# Designing a minibinder for a DUF3168 domain-containing protein

Our target is a DUF3168 domain-containing protein from Actinomycetaceae.

Target sequence: MTPEEILIKALADGLRLRVSGDVPATRPDAFVTVERTGGAQTRFLDHGTYAVQVWAKSRANAGKLAQTVASYITNQLPTENAHIGRSTVESLYHFPDPDSPLERYQLTVSAVITLS

Starting binder: MAKKLILRYRDSNDNKFEIEIDEKGKVLKSSGKYTNLSELYEILEALLRANLGNIVTISKKDGTSILIKGVKKGDIYEVHAIEIDKEEAEDFIN

This is the structural model for those sequences.
């Protein structure tokens, strides 16, 4: 599994939400997308930066869910996943998609993940 | 108490070892090359002292470290151990 796939699976398992790399063809009322946007990789570790987008039916719901996702990434994700070390939320902001009926928030996440 | 432990170890040369142990210490499965028995015992000893989700390191004389992390998923205790450079192990923690 790639580091991005490890993060997607870990978030899906811990949050009990639909989490994917691509926006799903059939969109649930709330879901999360994950994309690796940068970072360095060594022989042993991936020091990736990720865009974690949180989608929901209203701005209030998307914002509340984004706070929940941010708390999970910071406080629980490393303790529940053997491959994931330090993970931090570098930013969290409203990031609307004018072409979507759903509201969206974006988290910028840094995570250190062991290479398998 | 977990019903079994799964240890996955990767050395610095990308040699991989996996062992599955039941609650009584009996080996249920193993695969890969068994590289160093004393390292295996050090890993298992470190697990007994680690809190869930915490990272334990064992420093080696050659400048590498064994980075060890265990988590519990249901009745299974999953352990990931990787031999990496000491400086890089610190990046994983910080």
């Amino acid at each position: 599994m790639t580091p991005e796939e490890i993060l997607i699976k870990a978030l899906a398992d811990g949050l009990r939400l639909r989490v994917s790399g691509d926006v799903p063809a059939t969109r649930p009322d709330a879901f999360v997308t994950v994309e690796r946007t940068g970072g360095a990789q060594t022989r042993f570790l991936d020091h990736g930066t990720y865009a974690v987008q949180v989608w929901a039916k209203s701005r209030a719901n998307a914002g509340k869910l984004a706070q929940t996702v941010a708390s999970y990434i910071t406080n629980q994700l490393p303790t529940e996943n053997a491959h994931i070390g330090r993970s931090t939320v570098e930013s969290l902001y409203h990031f609307p998609d004018p072409d979507s009926p759903l509201e969206r928030y974006q988290l910028t996440v840094s995570a250190v993940i062991t290479l398998s | 108490m977990a019903k079994k432990l799964i240890l996955r170890y990767r050395d610095s040369n990308d040699n991989k070892f996996e062992i599955e142990i039941d609650e009584k210490g009996k080996v249920l499965k193993s695969s890969g090359k068994y590289t160093n028995l004393s390292e295996l015992y050090e890993i298992l000893e470190a697990l007994l002292r680690a809190n869930l989700g915490n990272i334990v390191t064992i420093s080696k004389k050659d400048g590498t470290s064994i980075l060890i992390k265990g988590v519990k998923k249901g009745d299974i205790y999953e352990v990931h151990a990787i031999e990496i450079d000491k400086e890089e192990a610190e990046d994983f923690i910080n």

Every structure and outcome here is computed, a plausible prediction that no measurement has checked.

## The binder's second helix and a loop

We begin with D91F, in the binder's second helix. The model cannot place the starting design reliably, so D91 has no contacts we can trust. On evaluation, this variant is predicted to bind more weakly than the start. Its placement is also uncertain, which leaves no structural explanation, and we keep the aspartate.

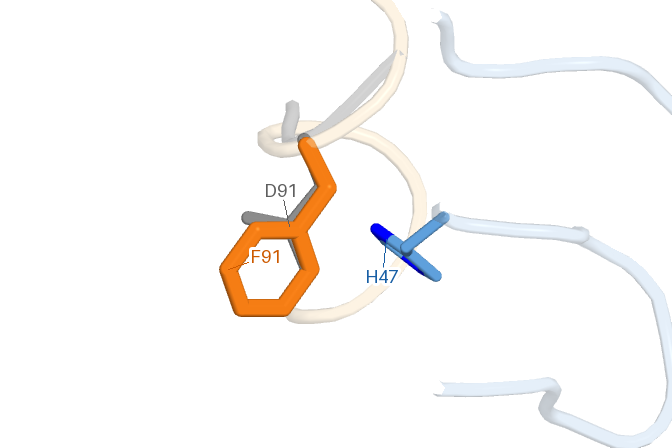
D91F near target H47, with the old side chain in gray, the new one in orange and the target in blue. In every panel, a dashed line is a polar contact in that particular model; the text counts only contacts that most of the models share.

One turn back along the helix, E88K reverses a charge, again at a position with no dependable contacts. For predicted binding, the call is unfavorable. The complex remains unresolved, so we cannot say what the lysine meets. E88 stays.

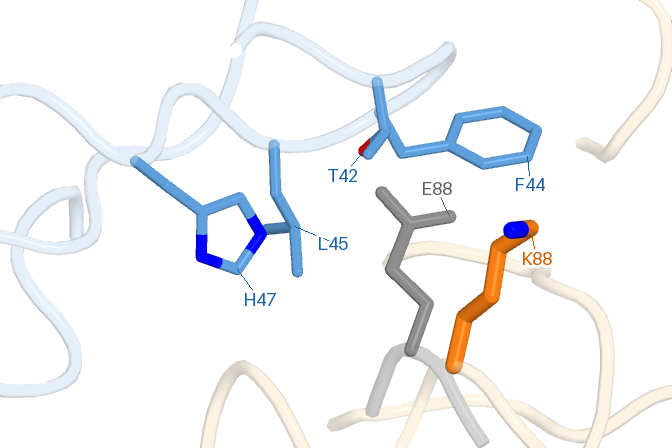
E88K with target T42, F44, L45 and H47.

Next, G53P+T64S changes a loop and the fifth strand of that same unplaced binder. Here's the deal with this variant: it is predicted to bind better. A credible complex appears, with P53 resting against target T79 and S64 making no lasting contact. Proline may stiffen a loop that glycine left flexible, though we cannot separate the substitutions. Both enter the best design so far.

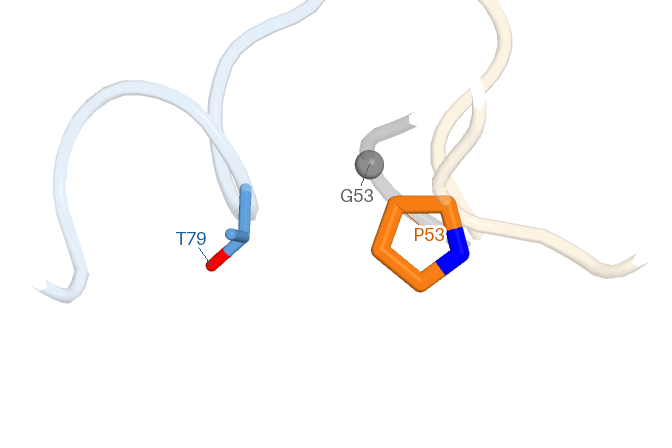
G53P beside target T79.

Now we can see binder E88 hydrogen bonding to target T42 and lying against T42 and L45, and we evaluate E88T. This binder is predicted to bind more weakly than the best design so far. It no longer has a reliable placement. Threonine may be too short to do the glutamate's job, so we keep E88.

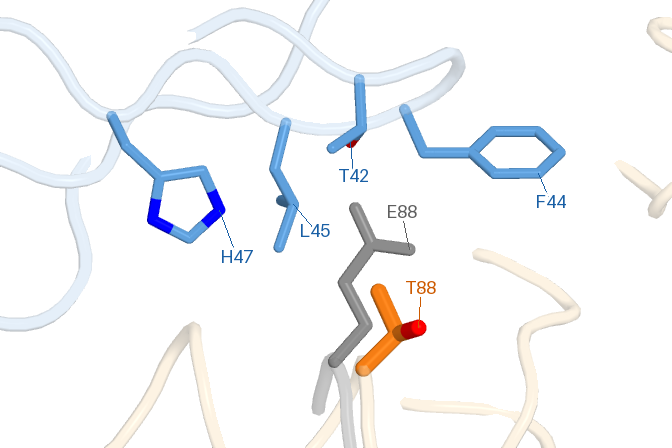
E88T with target T42, F44, L45 and H47.

## The strands facing target F44 and H83

R10N+E83A+I84A alters the binder's first and sixth strands. R10 hydrogen bonds to the backbone of target R43 and L115 and touches F44, despite sitting near the positive charge of R43. Binder E83 grazes F44, while I84 covers F44 and L45. The predicted call is strongly unfavorable. The model loses track of the complex, plausibly because shorter side chains give up both hydrogen bonds and nonpolar cover. No one substitution can be blamed, and none is kept.

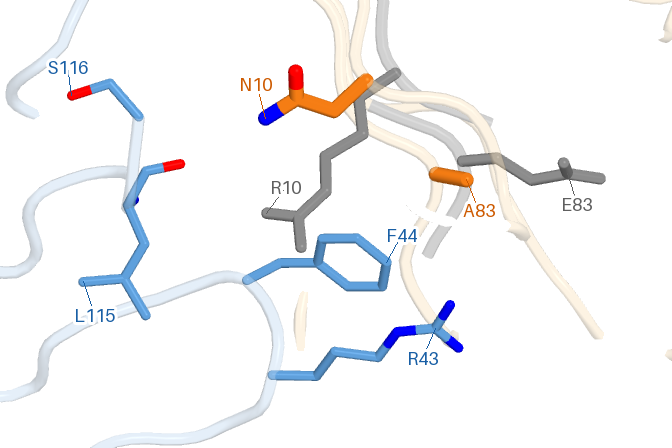
R10N and E83A with target R43, F44, L115 and S116.

In Y34L+H80L, we replace a loop tyrosine with no persistent target contact and a sixth-strand histidine that lies against target A82 and H83 and hydrogen bonds to T114. So how does it do? It is predicted to bind better. L80 fits against all those residues without the hydrogen bond, and binder R10 no longer crowds target R43. A nonpolar side chain may suit this patch, although L34 could help indirectly, from outside the interface. We carry both forward.

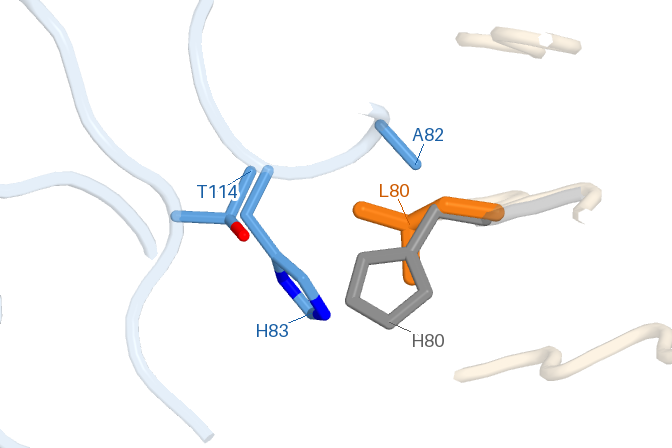
H80L with target A82, H83 and T114.

## Around target T42, H47 and R86

Back on the helix, binder D91 leans on target H47, and its backbone hydrogen bonds to R86. We evaluate D91S, and this binder is expected to bind about as strongly as the best design so far. Serine only brushes target L45, H47, R86 and V112, suggesting that the negative charge is dispensable. With nothing gained, D91 remains.

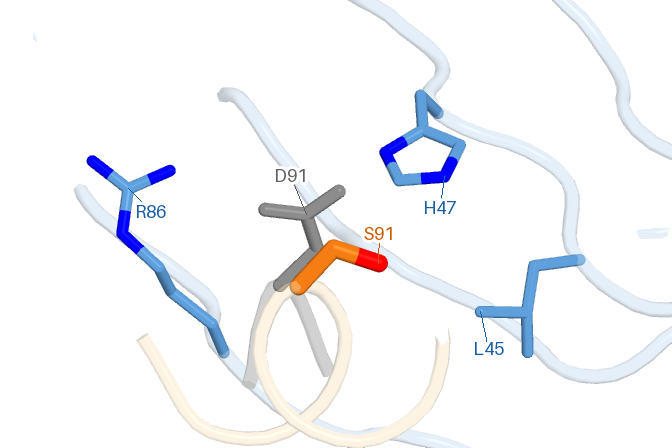
D91S with target L45, H47 and R86.

D85P replaces a residue at the end of the binder's sixth strand that has no consistent contact with the target. The computed verdict is favorable. P85 settles against target F44, binder E88 also reaches F44, and binder V71 meets target T79. In exchange, binder R10 and I82 leave F44, and K16 loses a hydrogen bond to the target S116 backbone. The proline ring probably offers the aromatic side chain a better surface than a carboxylate does, and it may steady the approach to the helix. We keep it.

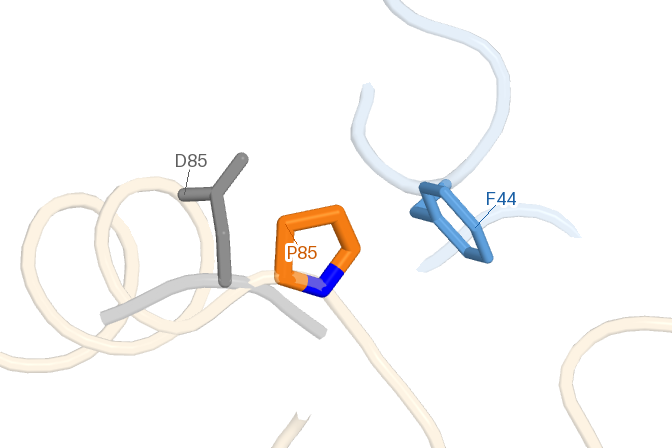
D85P beside target F44.

E88F+N94W brings in two aromatic residues. Binder E88 currently hydrogen bonds to target T42 and touches T42 and F44, while the terminal N94 makes a backbone hydrogen bond to R86. Here's the deal: predicted binding is much worse. F88 lies against target R43 and F44, and W94 against G85 and T114, keeping its backbone bond. But the T42 bond is gone, and binder I84, D91 and F92 lose target L45, H47 and H83, respectively. The bulky rings seem to shift the binder out of its fit, despite some new contact with F44. We take neither.

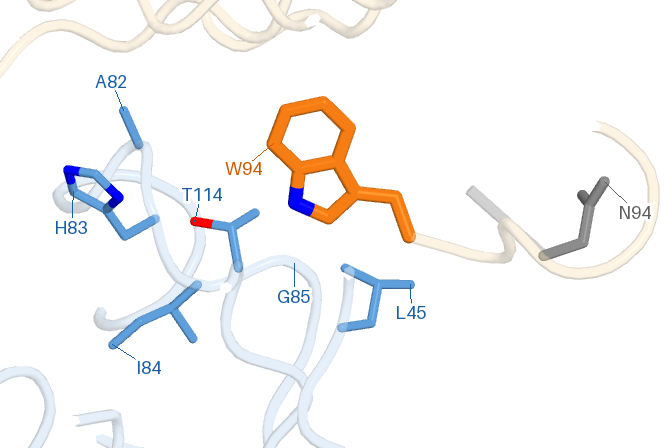
N94W, with the old binder laid onto the new pose, near target L45, A82, H83, I84, G85 and T114.

At the same positions, with the same bonds to target T42 and R86 in play, we evaluate E88Q+N94M. This binder is predicted to match the best design so far. Q88 retains the T42 hydrogen bond but leaves F44, and M94 trades its backbone bond for contact with target P78 and R86. Glutamine has glutamate's length, so reach and hydrogen bonding may matter more than negative charge. The design stays unchanged.

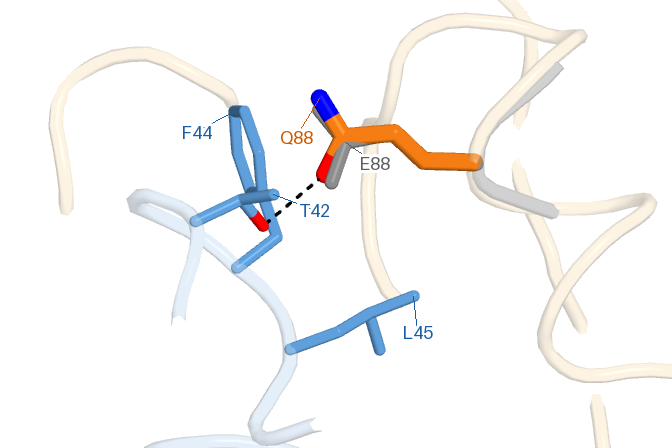
E88Q with target T42, F44 and L45.

Now consider K69Q+F92L. K69, on the binder's fifth strand, hydrogen bonds to the backbone of target P78, N81 and I84 and touches A82. Binder F92 nestles among target L45, H83, I84, G85, V112 and T114, and makes a backbone-to-backbone hydrogen bond with R86. The prediction is strongly unfavorable. No trustworthy complex remains. Glutamine probably cannot replace a charged amine among backbone carbonyls, and leucine may underfill the ring's site. Either could be responsible, and we keep both originals.

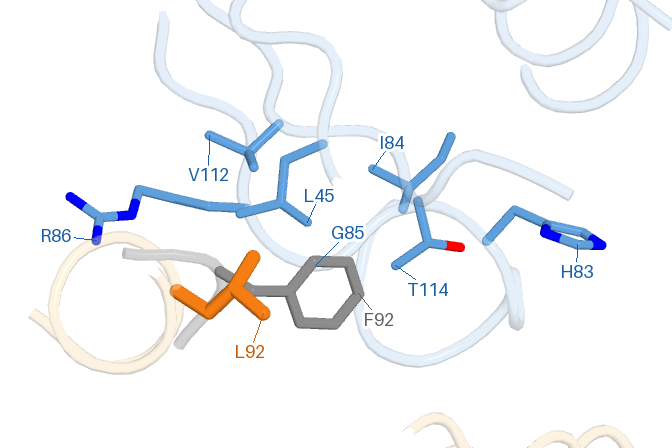
F92L with target L45, H83, I84, G85, R86, V112 and T114.

D91R puts a long, positive side chain where binder D91 touches target H47. What happens here? It is predicted to bind worse. Arginine still touches H47, but neighboring binder F92 loses its backbone bond to target R86. Since serine is tolerated and phenylalanine is not, size may be the common problem. We stay with aspartate.

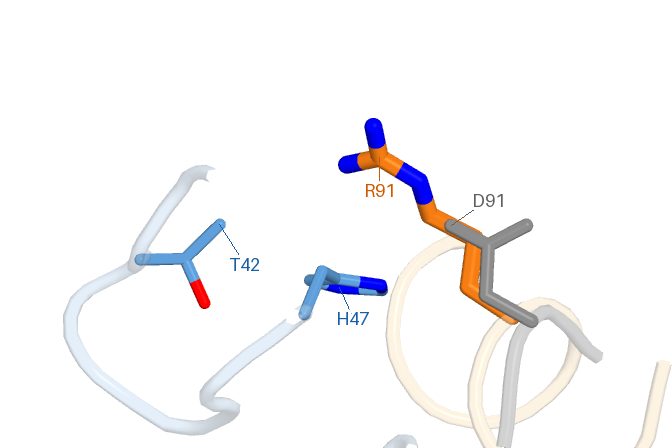
D91R with target T42 and H47.

## The binder's strands beside target R43 and L45

We evaluate D14Y+P53Y, replacing a second-strand aspartate that skims target R43 and the loop proline that rests on T79. This binder is predicted to bind about as well as the best design so far. Y14 hydrogen bonds to the target R43 backbone and meets F44 and S116, while Y53 has no stable contact. A gain at one site may cancel a loss at the other, and we adopt neither.

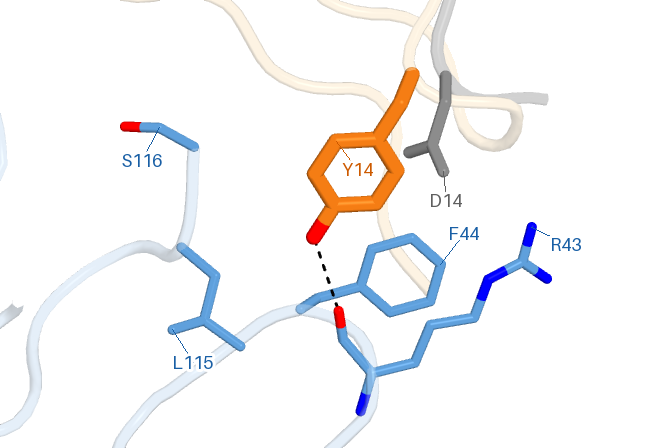
D14Y with target R43, F44, L115 and S116.

S12A removes a hydroxyl from a binder loop residue whose backbone hydrogen bonds to target R43. The predicted effect is neutral. Alanine makes the same bond, as we might expect for a backbone interaction, and the best design so far stands.

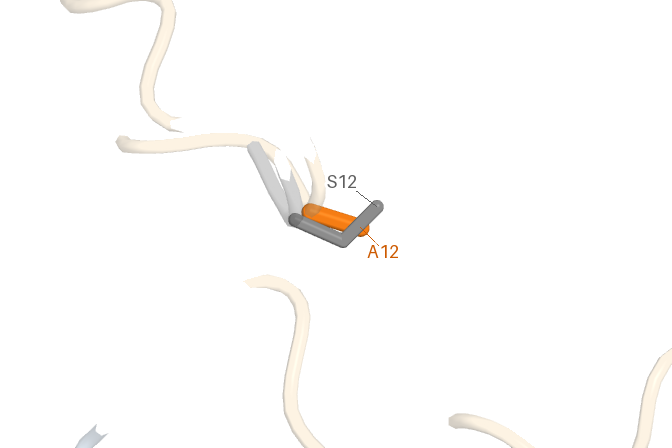
S12A, with no target residue close enough to be drawn.

S12A+E83V+I84M combines that loop substitution with changes to binder E83, which grazes target F44, and I84, which lies across F44 and L45. Here's the deal with this one: it is predicted to bind better. V83 and M84 touch the same residues as before, A12 now only skims target R43, and binder V71 loses target T79. These contacts do not explain the gain. S12A alone is neutral, which points toward the other two: perhaps valine favors the strand, or flexible methionine fits more closely. All three go forward.

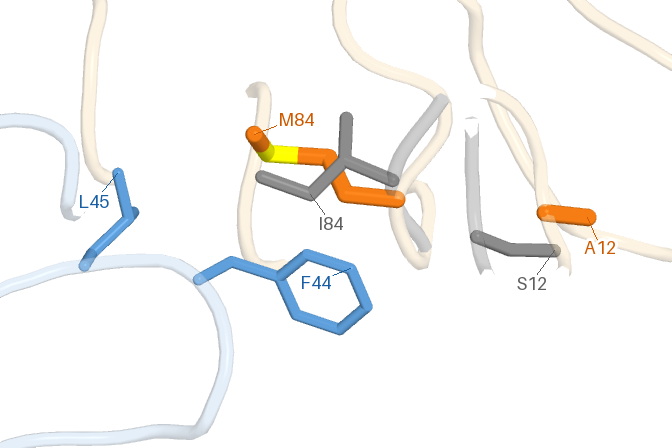
I84M and S12A, with target F44 and L45.

## Around target A82 and T114

Next we evaluate K16E+I82Q+E88D. Binder K16 brushes target S116, I82 sits against T114, and E88 hydrogen bonds to T42 while touching T42 and F44. This binder is predicted to bind more weakly than the best design so far. E16 loses contact, Q82 only grazes target F44, T114 and L115, and binder R10 loses its bond to the L115 backbone. D88 still bonds to T42, so that bond alone is not enough. Looser packing at position 82 may contribute, and we discard the set.

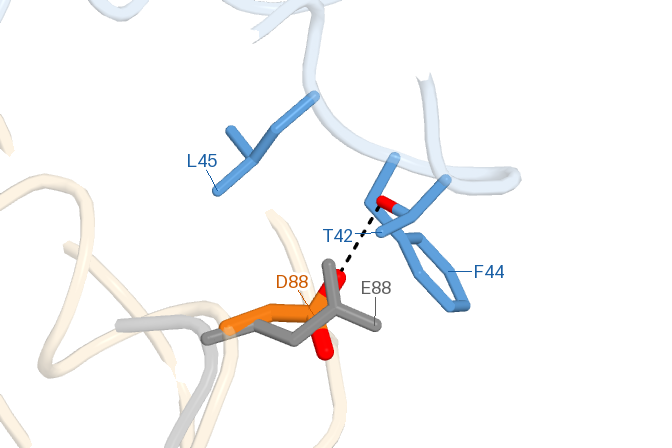
E88D with target T42, F44 and L45.

L80H+V83E restores two starting residues, where binder L80 contacts target A82, H83 and T114 and V83 lightly touches F44. The computed call is unfavorable. H80 keeps A82 and H83 but misses T114, while E83 touches F44 as lightly as valine does. This fits a preference for nonpolar residues along the strand, without telling us which matters more. L80 and V83 stay.

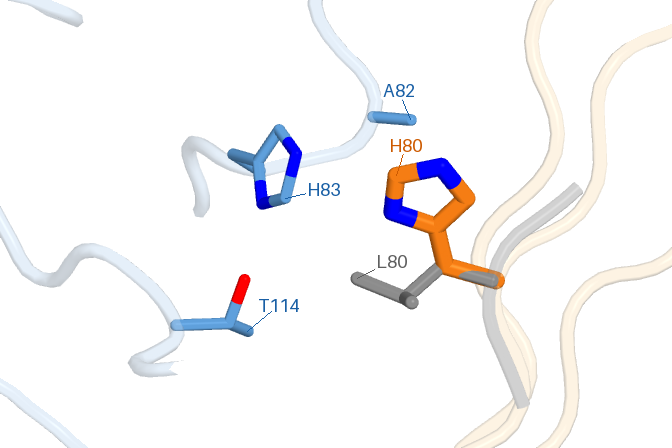
L80H with target A82, H83 and T114.

K69Y+V83F+M84K replaces the binder lysine bonded to the backbone of target P78, N81 and I84, the valine skimming F44, and the methionine covering F44 and L45. And the result? It is predicted to bind far worse. The model cannot settle on a placement. Tyrosine probably cannot reproduce lysine's bonds, and K84 would bring a charge to a greasy patch, but the causes are entangled. None is retained.

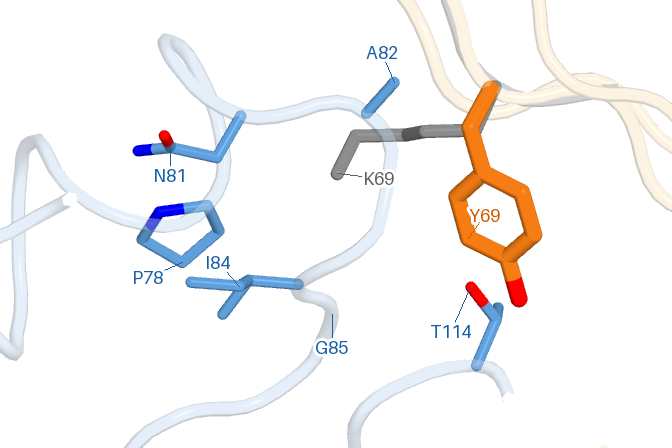
K69Y, with the variant laid onto the earlier design's pose, near target P78, N81, A82, I84, G85 and T114.

We evaluate K69L+E88N+F92L, changing the same backbone-binding lysine, the glutamate bonded to target T42, and the phenylalanine seated between target L45 and T114. This binder is predicted to bind far more weakly than the best design so far. Again the placement is unreliable. Leucine at 69 has no side-chain hydrogen bond donor, and the other replacements are shorter than the originals, so several supports may fail together. We keep none of them.

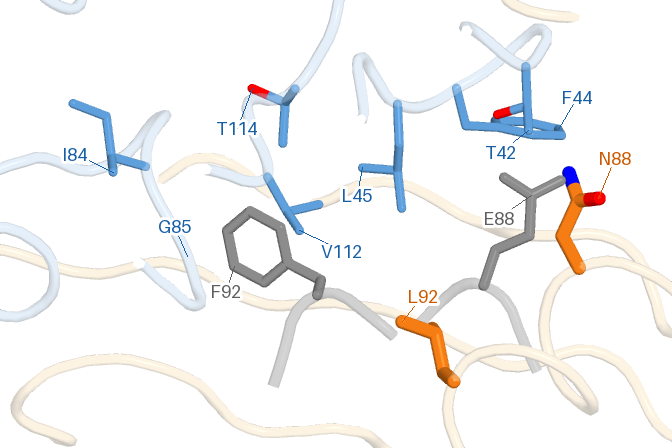
F92L and E88N, with the variant laid onto the earlier design's pose, near target T42, F44, L45, I84, G85, V112 and T114.

## What the target asks of a binder

The best design overall carries S12A+Y34L+G53P+T64S+H80L+E83V+I84M+D85P. It is predicted to bind far better than the start, with a confidently modelled interface.

Final binder: MAKKLILRYRDANDNKFEIEIDEKGKVLKSSGKLTNLSELYEILEALLRANLPNIVTISKKDGSSILIKGVKKGDIYEVLAIVMPKEEAEDFIN

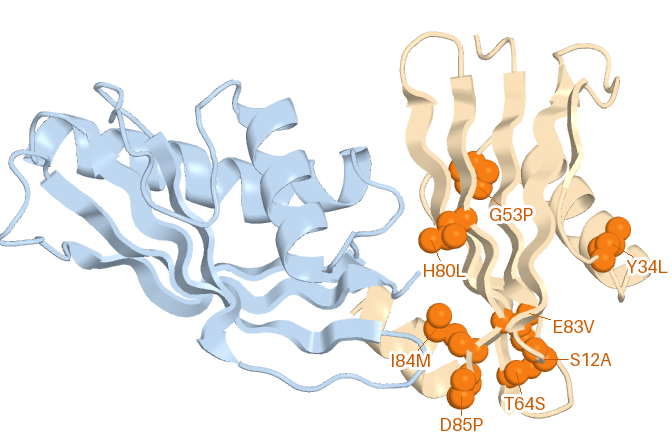
The final complex, with the target in pale blue, the binder in pale orange and the side chains that differ from the start as orange spheres.

The predictions favor keeping binder K69, whose amine reaches the backbone of target P78, N81 and I84, and F92, whose ring sits among target L45, H83, I84, G85, V112 and T114. Every variant changing either fares much worse, although neither is changed alone.

Around them, the predictions favor nonpolar cover: binder V71 on target E80, N81 and A82, L80 on A82, H83 and T114, I82 on T114, and M84 on F44 and L45. P85, against target F44, is the one gain traced to a single substitution.

At the edges, binder position 88 seems to need a hydrogen-bonding side chain of glutamate's or glutamine's length for target T42, and position 91 a small one beside H47. Binder R10 bonds to the target L115 backbone, D14 forms a salt bridge with R43, and the backbone of binder residues 91, 92 and 94 holds target R86.

The predictions argue against short, aromatic or positive residues at binder position 88, bulk at 91, and polar or charged replacements in the nonpolar cover along the sixth strand.